# Substitutions in a nanobody against a bacterial C40 family peptidase

The target, a bacterial C40 family peptidase: MGDLPAWAAEYVGLPFRPHGRGPDGYDCWGLVRRVLAERWGVDLPGYDGRYATVTDPRIAETIEAEARAWRRVDPAEARPGDVVVLRVLSLPLHTGVLVAPPAFLHVMEGVDSVIDRLDRAHWARRIVGVYRHAALA

The starting nanobody, numbered sequentially along the chain: QVQLVESGGGLVQAGGTLKLSCAASGSISSMVYMAWYRQAPGKQRELVASIMSSGDTDYADSVKGRFTISKDNAENTLYLRMNSLKPEDTAVYYCKATRRLDGYGVIYWGQGTQVTVSS

The predicted pose of the binder on its target:
Amino acid sequence: MGDLPAWAAEYVGLPFRPHGRGPDGYDCWGLVRRVLAERWGVDLPGYDGRYATVTDPRIAETIEAEARAWRRVDPAEARPGDVVVLRVLSLPLHTGVLVAPPAFLHVMEGVDSVIDRLDRAHWARRIVGVYRHAALA
Amino acid sequence: QVQLVESGGGLVQAGGTLKLSCAASGSISSMVYMAWYRQAPGKQRELVASIMSSGDTDYADSVKGRFTISKDNAENTLYLRMNSLKPEDTAVYYCKATRRLDGYGVIYWGQGTQVTVSS
Repeated sequence: MGDLPAWAAEYVGLPFRPHGRGPDGYDCWGLVRRVLAERWGVDLPGYDGRYATVTDPRIAETIEAEARAWRRVDPAEARPGDVVVLRVLSLPLHTGVLVAPPAFLHVMEGVDSVIDRLDRAHWARRIVGVYRHAALA
Repeated sequence: QVQLVESGGGLVQAGGTLKLSCAASGSISSMVYMAWYRQAPGKQRELVASIMSSGDTDYADSVKGRFTISKDNAENTLYLRMNSLKPEDTAVYYCKATRRLDGYGVIYWGQGTQVTVSS
């Protein structure tokens, strides 16, 4: 039981698709983009073709080019709409969106989208960062 | 509750090196986030470097390549190694830590240590 916003349930059970930007399925970033666009009116870049794998050096250049749009925040100060970046095996950068911190929404290959919790040990030790878009300020 | 005590500040010539320490009164192995901030006179406090429980680090652009954040869980201490110091690095340096307690974060701040870099 939690104090999740009613709208968060609308994003649960969406299928994963590699490079998916909807409506038929989403990758991790595609889901974040949809949520921020629909709930906060923020139109995030697609970064299409910029991260085929986490080992692609162009992913780092794309993230750095967006550094002024994003501010890193302490996870304890997270707010709804903040984006979490998580480390997974073999270093694909994984993203999700905080819906009611520490609850976050994400989608992974092989699993439909779910609401998970950042404060559970297996996620807490994998946090690369929590980021707030300048438009949410 | 956890207390954070910074040490290692002082006066140093430009180009020099300092190593700051932040000793915690409790375990730091469970901290989600630890960081160094600094505040120069007349300026707002700014993030210098941070380290997540994952081990992932981040640095302000002004210190990248010169400063290194690290921690020692056995000694419950956070470090900031500062190389190639510039007069612009002069500030009070603060340690920050966020503890995860049953899904609720608790934030602690140290009282700061002065770093002065003379030209």

All structures here are computed, and every statement about binding rests on a prediction rather than a measurement.

## Ser50→Tyr/Asp58→Asn/Lys96→Arg

If the binder takes on Ser50→Tyr/Asp58→Asn/Lys96→Arg, its predicted engagement with the target is impaired. In the starting design, Ser50 and Asp58 of CDR2 hold the target's Arg72 through a hydrogen bond and a salt bridge, respectively, while Lys96 of CDR3 pairs with the target's Asp74 and Glu77. The mutant cannot be placed reliably on the target. Added bulk or the loss of the aspartate's charge could be responsible, but the substitutions cannot be separated. The starting design remains the running best.

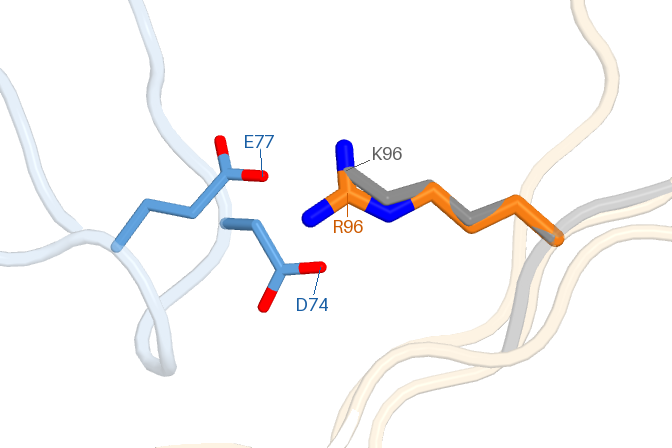
Lys96→Arg near Asp74 and Glu77, overlaid on the earlier design's pose, with the old side chain gray, the new one orange and target residues blue. Only one of the repeated predictions is pictured each time, with dashes for its possible hydrogen bonds; the text counts only contacts that most of the models share.

## Thr98→Ala

Once Thr98→Ala is adopted, the binder is expected to hold the target more loosely. Thr98, in CDR3, hydrogen-bonds to the target's Asp74 and rests against its Ala76. Alanine has no hydroxyl to offer the carboxylate, which may be why no dependable binding mode emerges. Threonine stays.

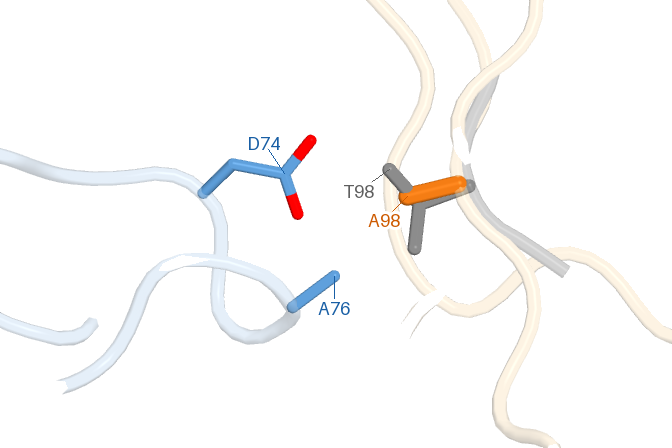
Thr98→Ala overlaid on the earlier pose, with the target's Asp74 and Ala76.

## Lys96→His

With Lys96→His, the predicted affinity falls, and the binder's placement becomes uncertain. Lysine carries a positive charge on a long, flexible chain, well suited to the target's acidic Asp74 and Glu77. Histidine is shorter and mostly uncharged at neutral pH, so it probably cannot sustain those salt bridges. It is not kept.

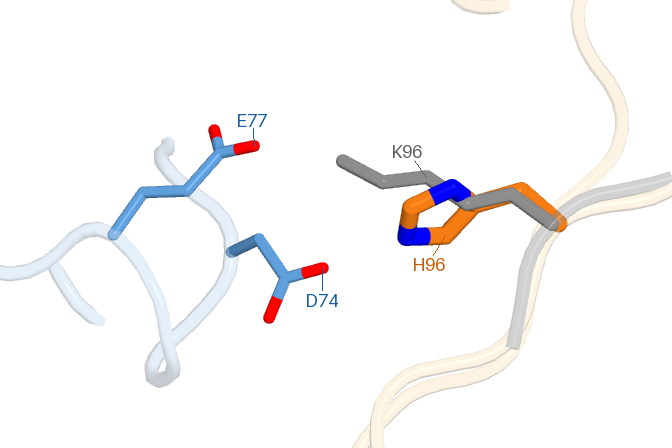
Lys96→His overlaid on the earlier pose, beside the target's Asp74 and Glu77.

## Thr98→Ser

Taken alone, the Thr98→Ser mutant may well bind more tightly than the running best, according to the prediction. Serine keeps the hydrogen bond to the target's Asp74 but gives up threonine's methyl group and the contact with the target's Ala76. Read beside the alanine mutant, this suggests that the hydroxyl is what matters, and that it may settle more easily without the branch. This mutant becomes the running best.

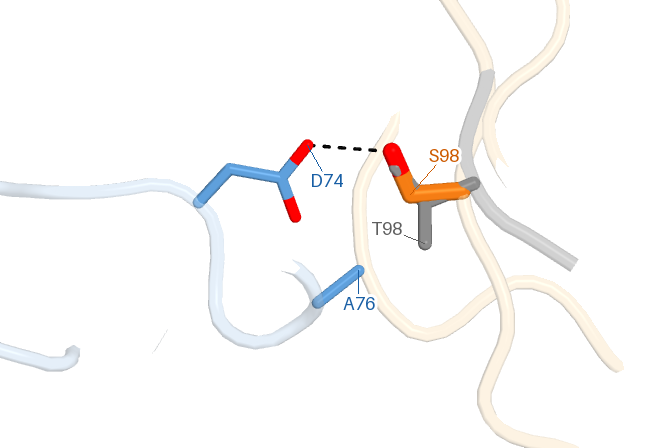
Thr98→Ser with the target's Asp74 and Ala76.

## Lys96→Arg

If the binder takes on Lys96→Arg, its predicted engagement is severely impaired, and no trustworthy pose is found. Arginine preserves the positive charge facing the target's Asp74 and Glu77, so charge alone appears insufficient. Its broad, flat guanidinium group may fit the site less well than lysine's compact amine. Lysine is retained.

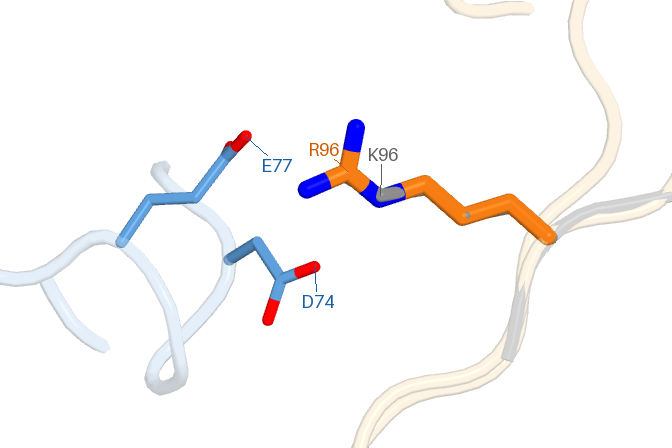
Lys96→Arg overlaid on the earlier pose, with the target's Asp74 and Glu77.

## Met52→Trp

Once Met52→Trp is adopted, the binder is predicted to bind much more loosely. Met52, in CDR2, lies against the target's Arg72, Pro75, Ile127 and Val128, a largely nonpolar patch. The mutant has no well-defined position on the target, perhaps because tryptophan's fused rings are too large for the space. The substitution is dropped.

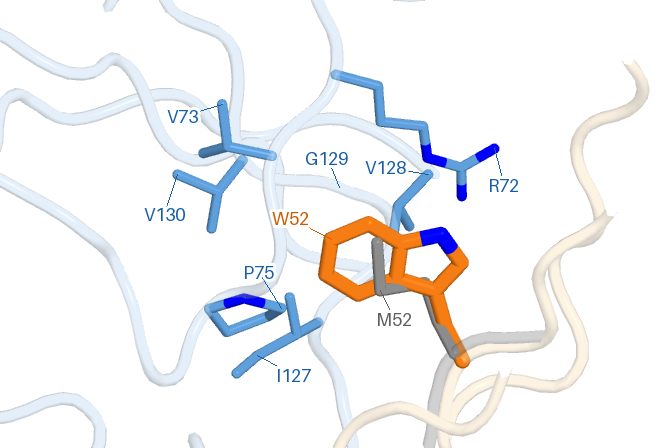
Met52→Trp overlaid on the earlier pose, among target residues including Arg72, Pro75, Ile127 and Val128.

## Gly103→Asn

With Gly103→Asn, the computed affinity falls sharply and the pose becomes unreliable. Gly103, in CDR3, hydrogen-bonds through its backbone to the target's Asp119. Asparagine could in principle make the same bond, but its side chain may crowd the site or disfavor a loop shape that glycine adopts easily. Glycine stays.

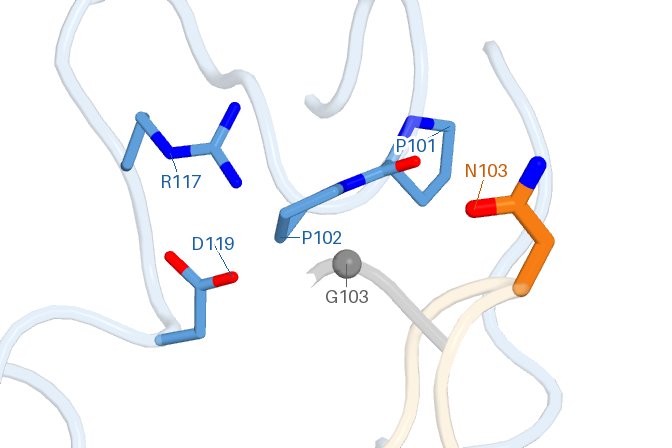
Gly103→Asn overlaid on the earlier pose, near the target's Pro101, Pro102, Arg117 and Asp119.

## Tyr33→Phe/Asp102→Leu/Ile107→Leu

Taken together, Tyr33→Phe/Asp102→Leu/Ile107→Leu may well give weaker predicted binding than the running best. In CDR1, Phe33 covers the target's Asp74 and Pro75 as tyrosine did. In CDR3, binder position 102 trades glancing contact with the target's Arg117 and Asp119 for equally faint contact with Ala76. Ile107 sat firmly on the target's Ala76 and Glu77, whereas Leu107 only grazes that loop.

Elsewhere, the binder's Val32 loses contact with the target's Pro75, while its Ser50 regains a hydrogen bond to Arg72. Looser packing is a plausible cause of the decline, though no single substitution can be blamed. None is carried forward.

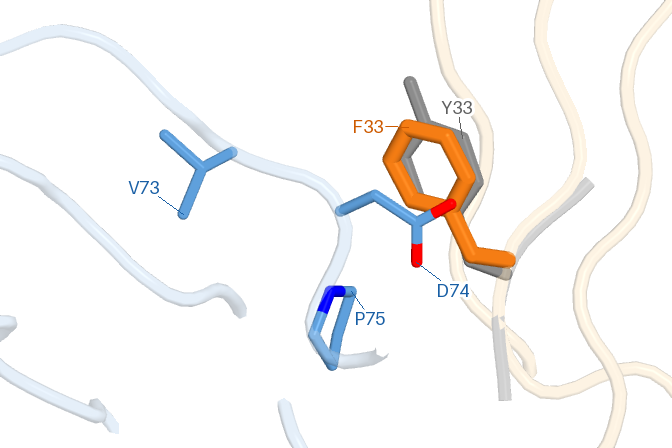
Tyr33→Phe beside the target's Val73, Asp74 and Pro75.

## Tyr33→Lys

If the binder takes on Tyr33→Lys, its modelled engagement is greatly impaired, with no settled pose. A positive charge near the target's Asp74 might seem attractive, but the tyrosine ring also lies against the target's Pro75. Aromatic rings pair well with proline, and a flexible lysine probably cannot replace that flat surface. Tyrosine is kept.

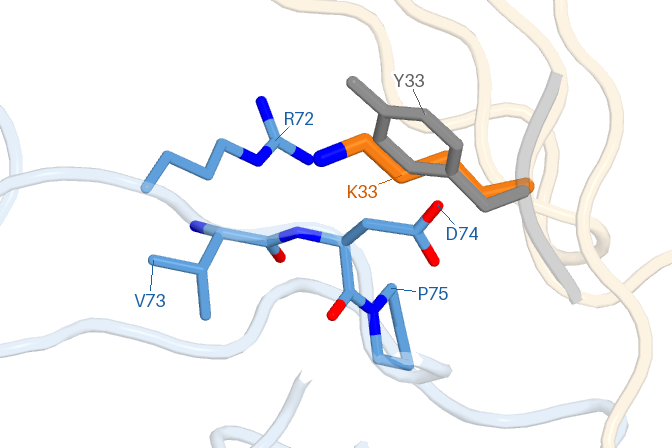
Tyr33→Lys overlaid on the earlier pose, with the target's Arg72, Val73, Asp74 and Pro75.

## Ser29→Tyr/Ser54→Ala/Asp102→Tyr

Once Ser29→Tyr/Ser54→Ala/Asp102→Tyr is adopted, the binder is predicted to bind more tightly. Ser29, in CDR1, had no lasting contact, whereas Tyr29 reaches the target's helical Arg125, lying against it and forming a hydrogen bond. In CDR2, Ser54 touched the target's Arg126 and hydrogen-bonded to the backbone of Ile127. Ala54 bonds to Ile127 backbone to backbone, and its nonpolar contact extends across Arg126, Ile127 and Val128.

The binder's Tyr102, like the aspartate before it, only brushes the target's Arg117 and Asp119. The new contacts point toward positions 29 and 54, but neither is tested alone. All three substitutions enter the running best.

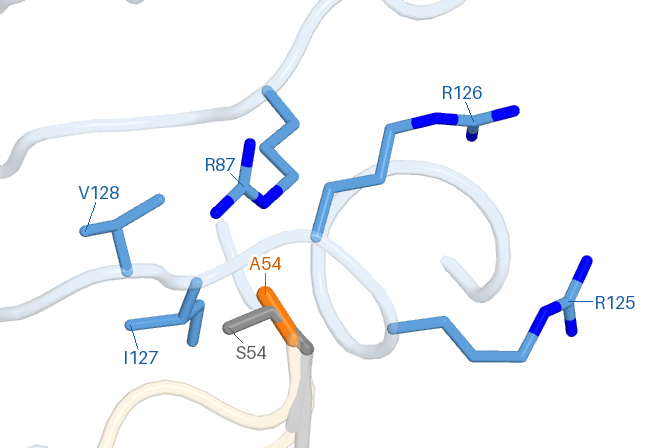
Ser54→Ala with the target's Arg87, Arg125, Arg126, Ile127 and Val128.

## Tyr29→Leu/Asp58→Thr/Lys96→Arg

With Tyr29→Leu/Asp58→Thr/Lys96→Arg, the predicted affinity drops steeply. Leu29 loses tyrosine's hold on the target's Arg125. Thr58 keeps the contact with the target's Arg72 and adds a hydrogen bond, though it lacks a negative charge. Arg96 preserves the salt bridges to the target's Asp74 and Glu77 and also presses against Asp74.

Arginine can therefore reach these acids, and the contacts do not explain why it fared poorly alone. Both it and the lost tyrosine may contribute here. The running best is unchanged.

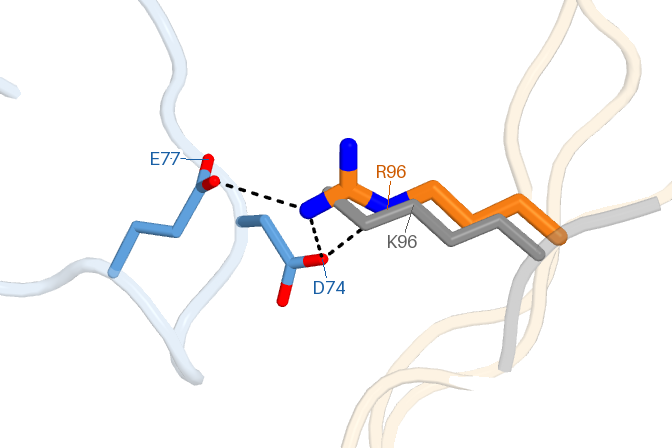
Lys96→Arg with the target's Asp74 and Glu77.

## Gly103→Ala

Taken alone, the Gly103→Ala mutant is expected to bind far less tightly than the running best. Merely adding a methyl group where the binder's backbone meets the target's Asp119 leaves the complex without a credible pose. Together with the asparagine result, this suggests that the position needs glycine's small size or backbone freedom. Alanine is not adopted.

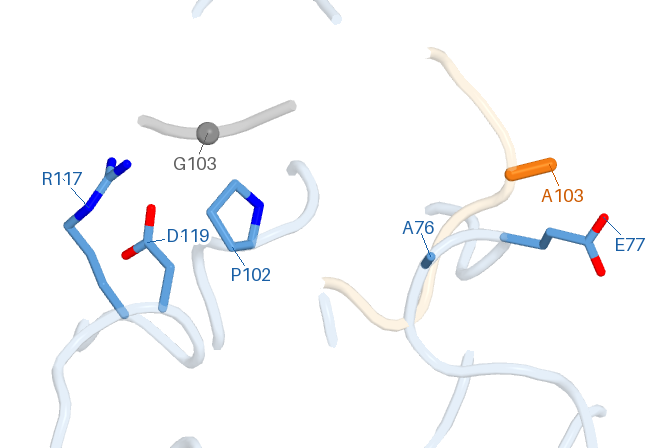
Gly103→Ala overlaid on the earlier pose, near target residues including Pro102, Arg117 and Asp119.

## Met52→Phe

If the binder takes on Met52→Phe, its predicted engagement is enhanced. In the running best, Met52 contacts the target's Pro75, Ile127, Val128 and Gly129. Phenylalanine keeps these contacts and also reaches the target's Arg72. Its single ring seems to fill the nonpolar patch better than methionine while avoiding tryptophan's excess bulk. Phe52 joins the running best.

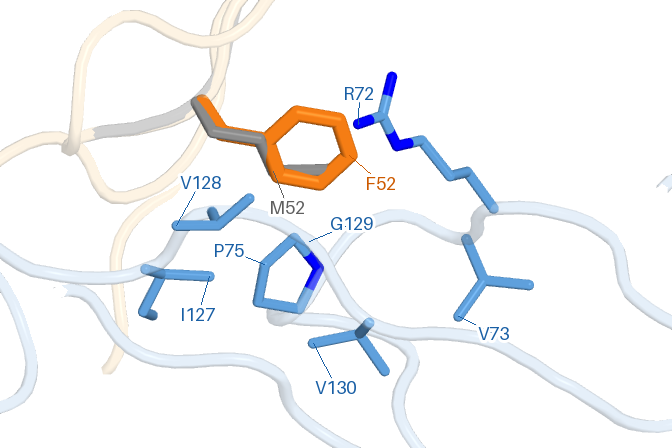
Met52→Phe among target residues including Arg72, Pro75, Ile127, Val128 and Gly129.

## Gly105→Ala

Once Gly105→Ala is adopted, the binder is predicted to bind about as before. Gly105, in CDR3, only skims the target's Ala76, and the added methyl makes a firmer contact. Unlike position 103, this one has room for a small side chain, but the extra contact brings no clear benefit. The running best keeps glycine.

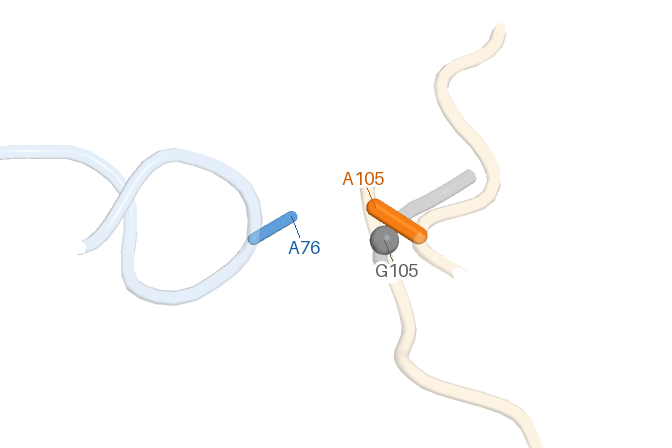
Gly105→Ala beside the target's Ala76.

## Ser30→Arg/Arg100→Tyr/Gly103→Ala

With Ser30→Arg/Arg100→Tyr/Gly103→Ala, the computed affinity falls a long way, and the binder cannot be positioned with confidence. Ser30, in CDR1, had no stable target contact. Arg100, in CDR3, hydrogen-bonded to the backbone of the target's Pro75 and Ala76 and lay against its Ala76, Pro102 and Asp119. Tyrosine may not reproduce that arrangement, but Gly103→Ala is already very damaging alone, so little can be learned about its companions. All are discarded.

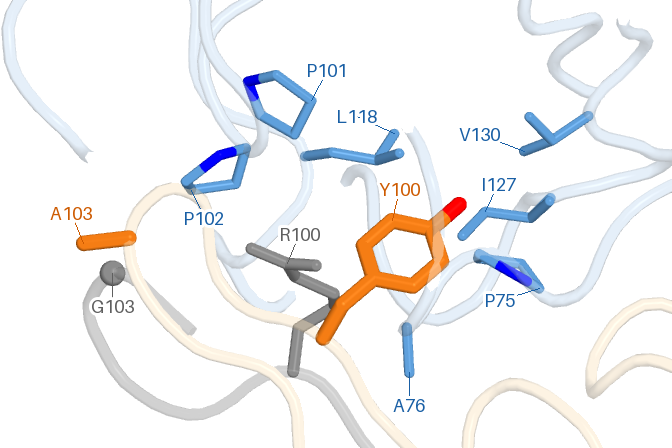
Arg100→Tyr and Gly103→Ala overlaid on the earlier pose, near target residues including Pro75, Ala76 and Pro102.

## Val32→Phe/Thr57→Trp/Arg100→Trp

Taken together, Val32→Phe/Thr57→Trp/Arg100→Trp may well leave predicted binding about level with the running best. In CDR1, Phe32 keeps valine's contacts with the target's Pro75 and Ile127 but exchanges Ala124 for Ala76. In CDR2, Trp57 preserves threonine's hydrogen bond to the target's Arg72, which uses the binder's backbone. Trp100 gives up arginine's hydrogen bonds, bonds to the backbone of the target's Leu118 instead, and lies against its Pro75, Pro102, Leu118 and Asp119.

The binder's Ile107 gains contact with the target's Ala76, while Gly103 loses its hydrogen bond to Asp119. Gains and losses appear to cancel, and glycine's value evidently goes beyond that bond. These substitutions are not carried forward.

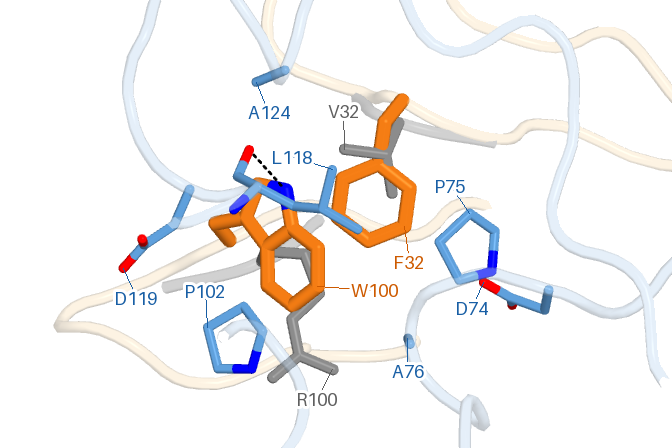
Arg100→Trp and Val32→Phe with target residues including Pro75, Ala76, Pro102, Leu118 and Asp119.

## Arg100→Tyr/Leu101→Arg/Gly103→Ala

If the binder takes on Arg100→Tyr/Leu101→Arg/Gly103→Ala, its predicted engagement is badly impaired. Leu101, in CDR3, only brushes the target's Asp119, and an arginine might pair with that acid, but there is no reliable pose in which to check. The mutant also replaces Arg100, which bonded to the target's backbone, and carries Gly103→Ala, which could account for the decline by itself. The running best stands.

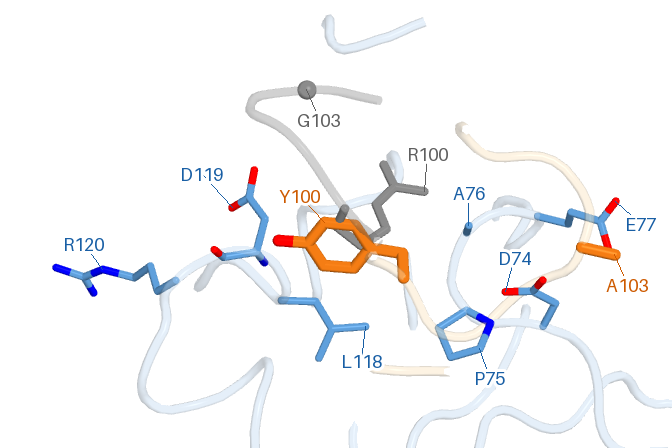
Arg100→Tyr and Gly103→Ala overlaid on the earlier pose, near target residues including Pro75, Ala76, Leu118 and Asp119.

## The final design

The best design overall carries Ser29→Tyr/Met52→Phe/Ser54→Ala/Thr98→Ser/Asp102→Tyr. It is predicted to bind far better than the starting nanobody, with a confidently modelled interface.

Its sequence is: QVQLVESGGGLVQAGGTLKLSCAASGSIYSMVYMAWYRQAPGKQRELVASIFSAGDTDYADSVKGRFTISKDNAENTLYLRMNSLKPEDTAVYYCKASRRLYGYGVIYWGQGTQVTVSS

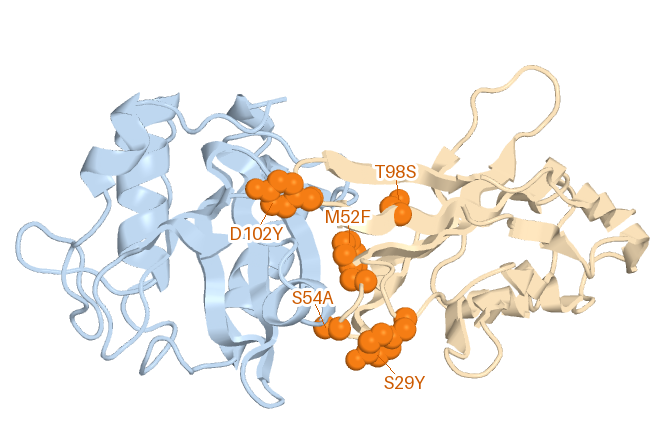
The whole final complex, with the target pale blue, the binder pale orange and the side chains that differ from the start shown as orange spheres.

## What this target wants from a binder

At the target's loop from Asp74 to Glu77, the predictions favor a lysine at binder position 96 to pair with both acids, a small hydroxyl-bearing serine at 98 for Asp74, and an aromatic ring at 33 against Pro75. The binder's Arg100 bonds to this loop's backbone, although tryptophan is tolerated there alongside other changes.

On the nonpolar patch around the target's Pro75, Ile127 and Val128, they favor phenylalanine at binder position 52. Alanine at 54 and a tyrosine at 29 that reaches the target's Arg125 are favored too, though only as part of a group. The binder's Asp56 and Asp58 complement the target's Arg87 and Arg72 in the final model, but neither is tested alone.

Near the target's Asp119, the predictions favor keeping glycine at binder position 103. They argue against alanine or asparagine there, arginine or histidine at 96, alanine at 98, lysine at 33 and tryptophan at 52. Matching charge or hydrophobicity appears insufficient on this surface unless the side chain's size and shape also fit.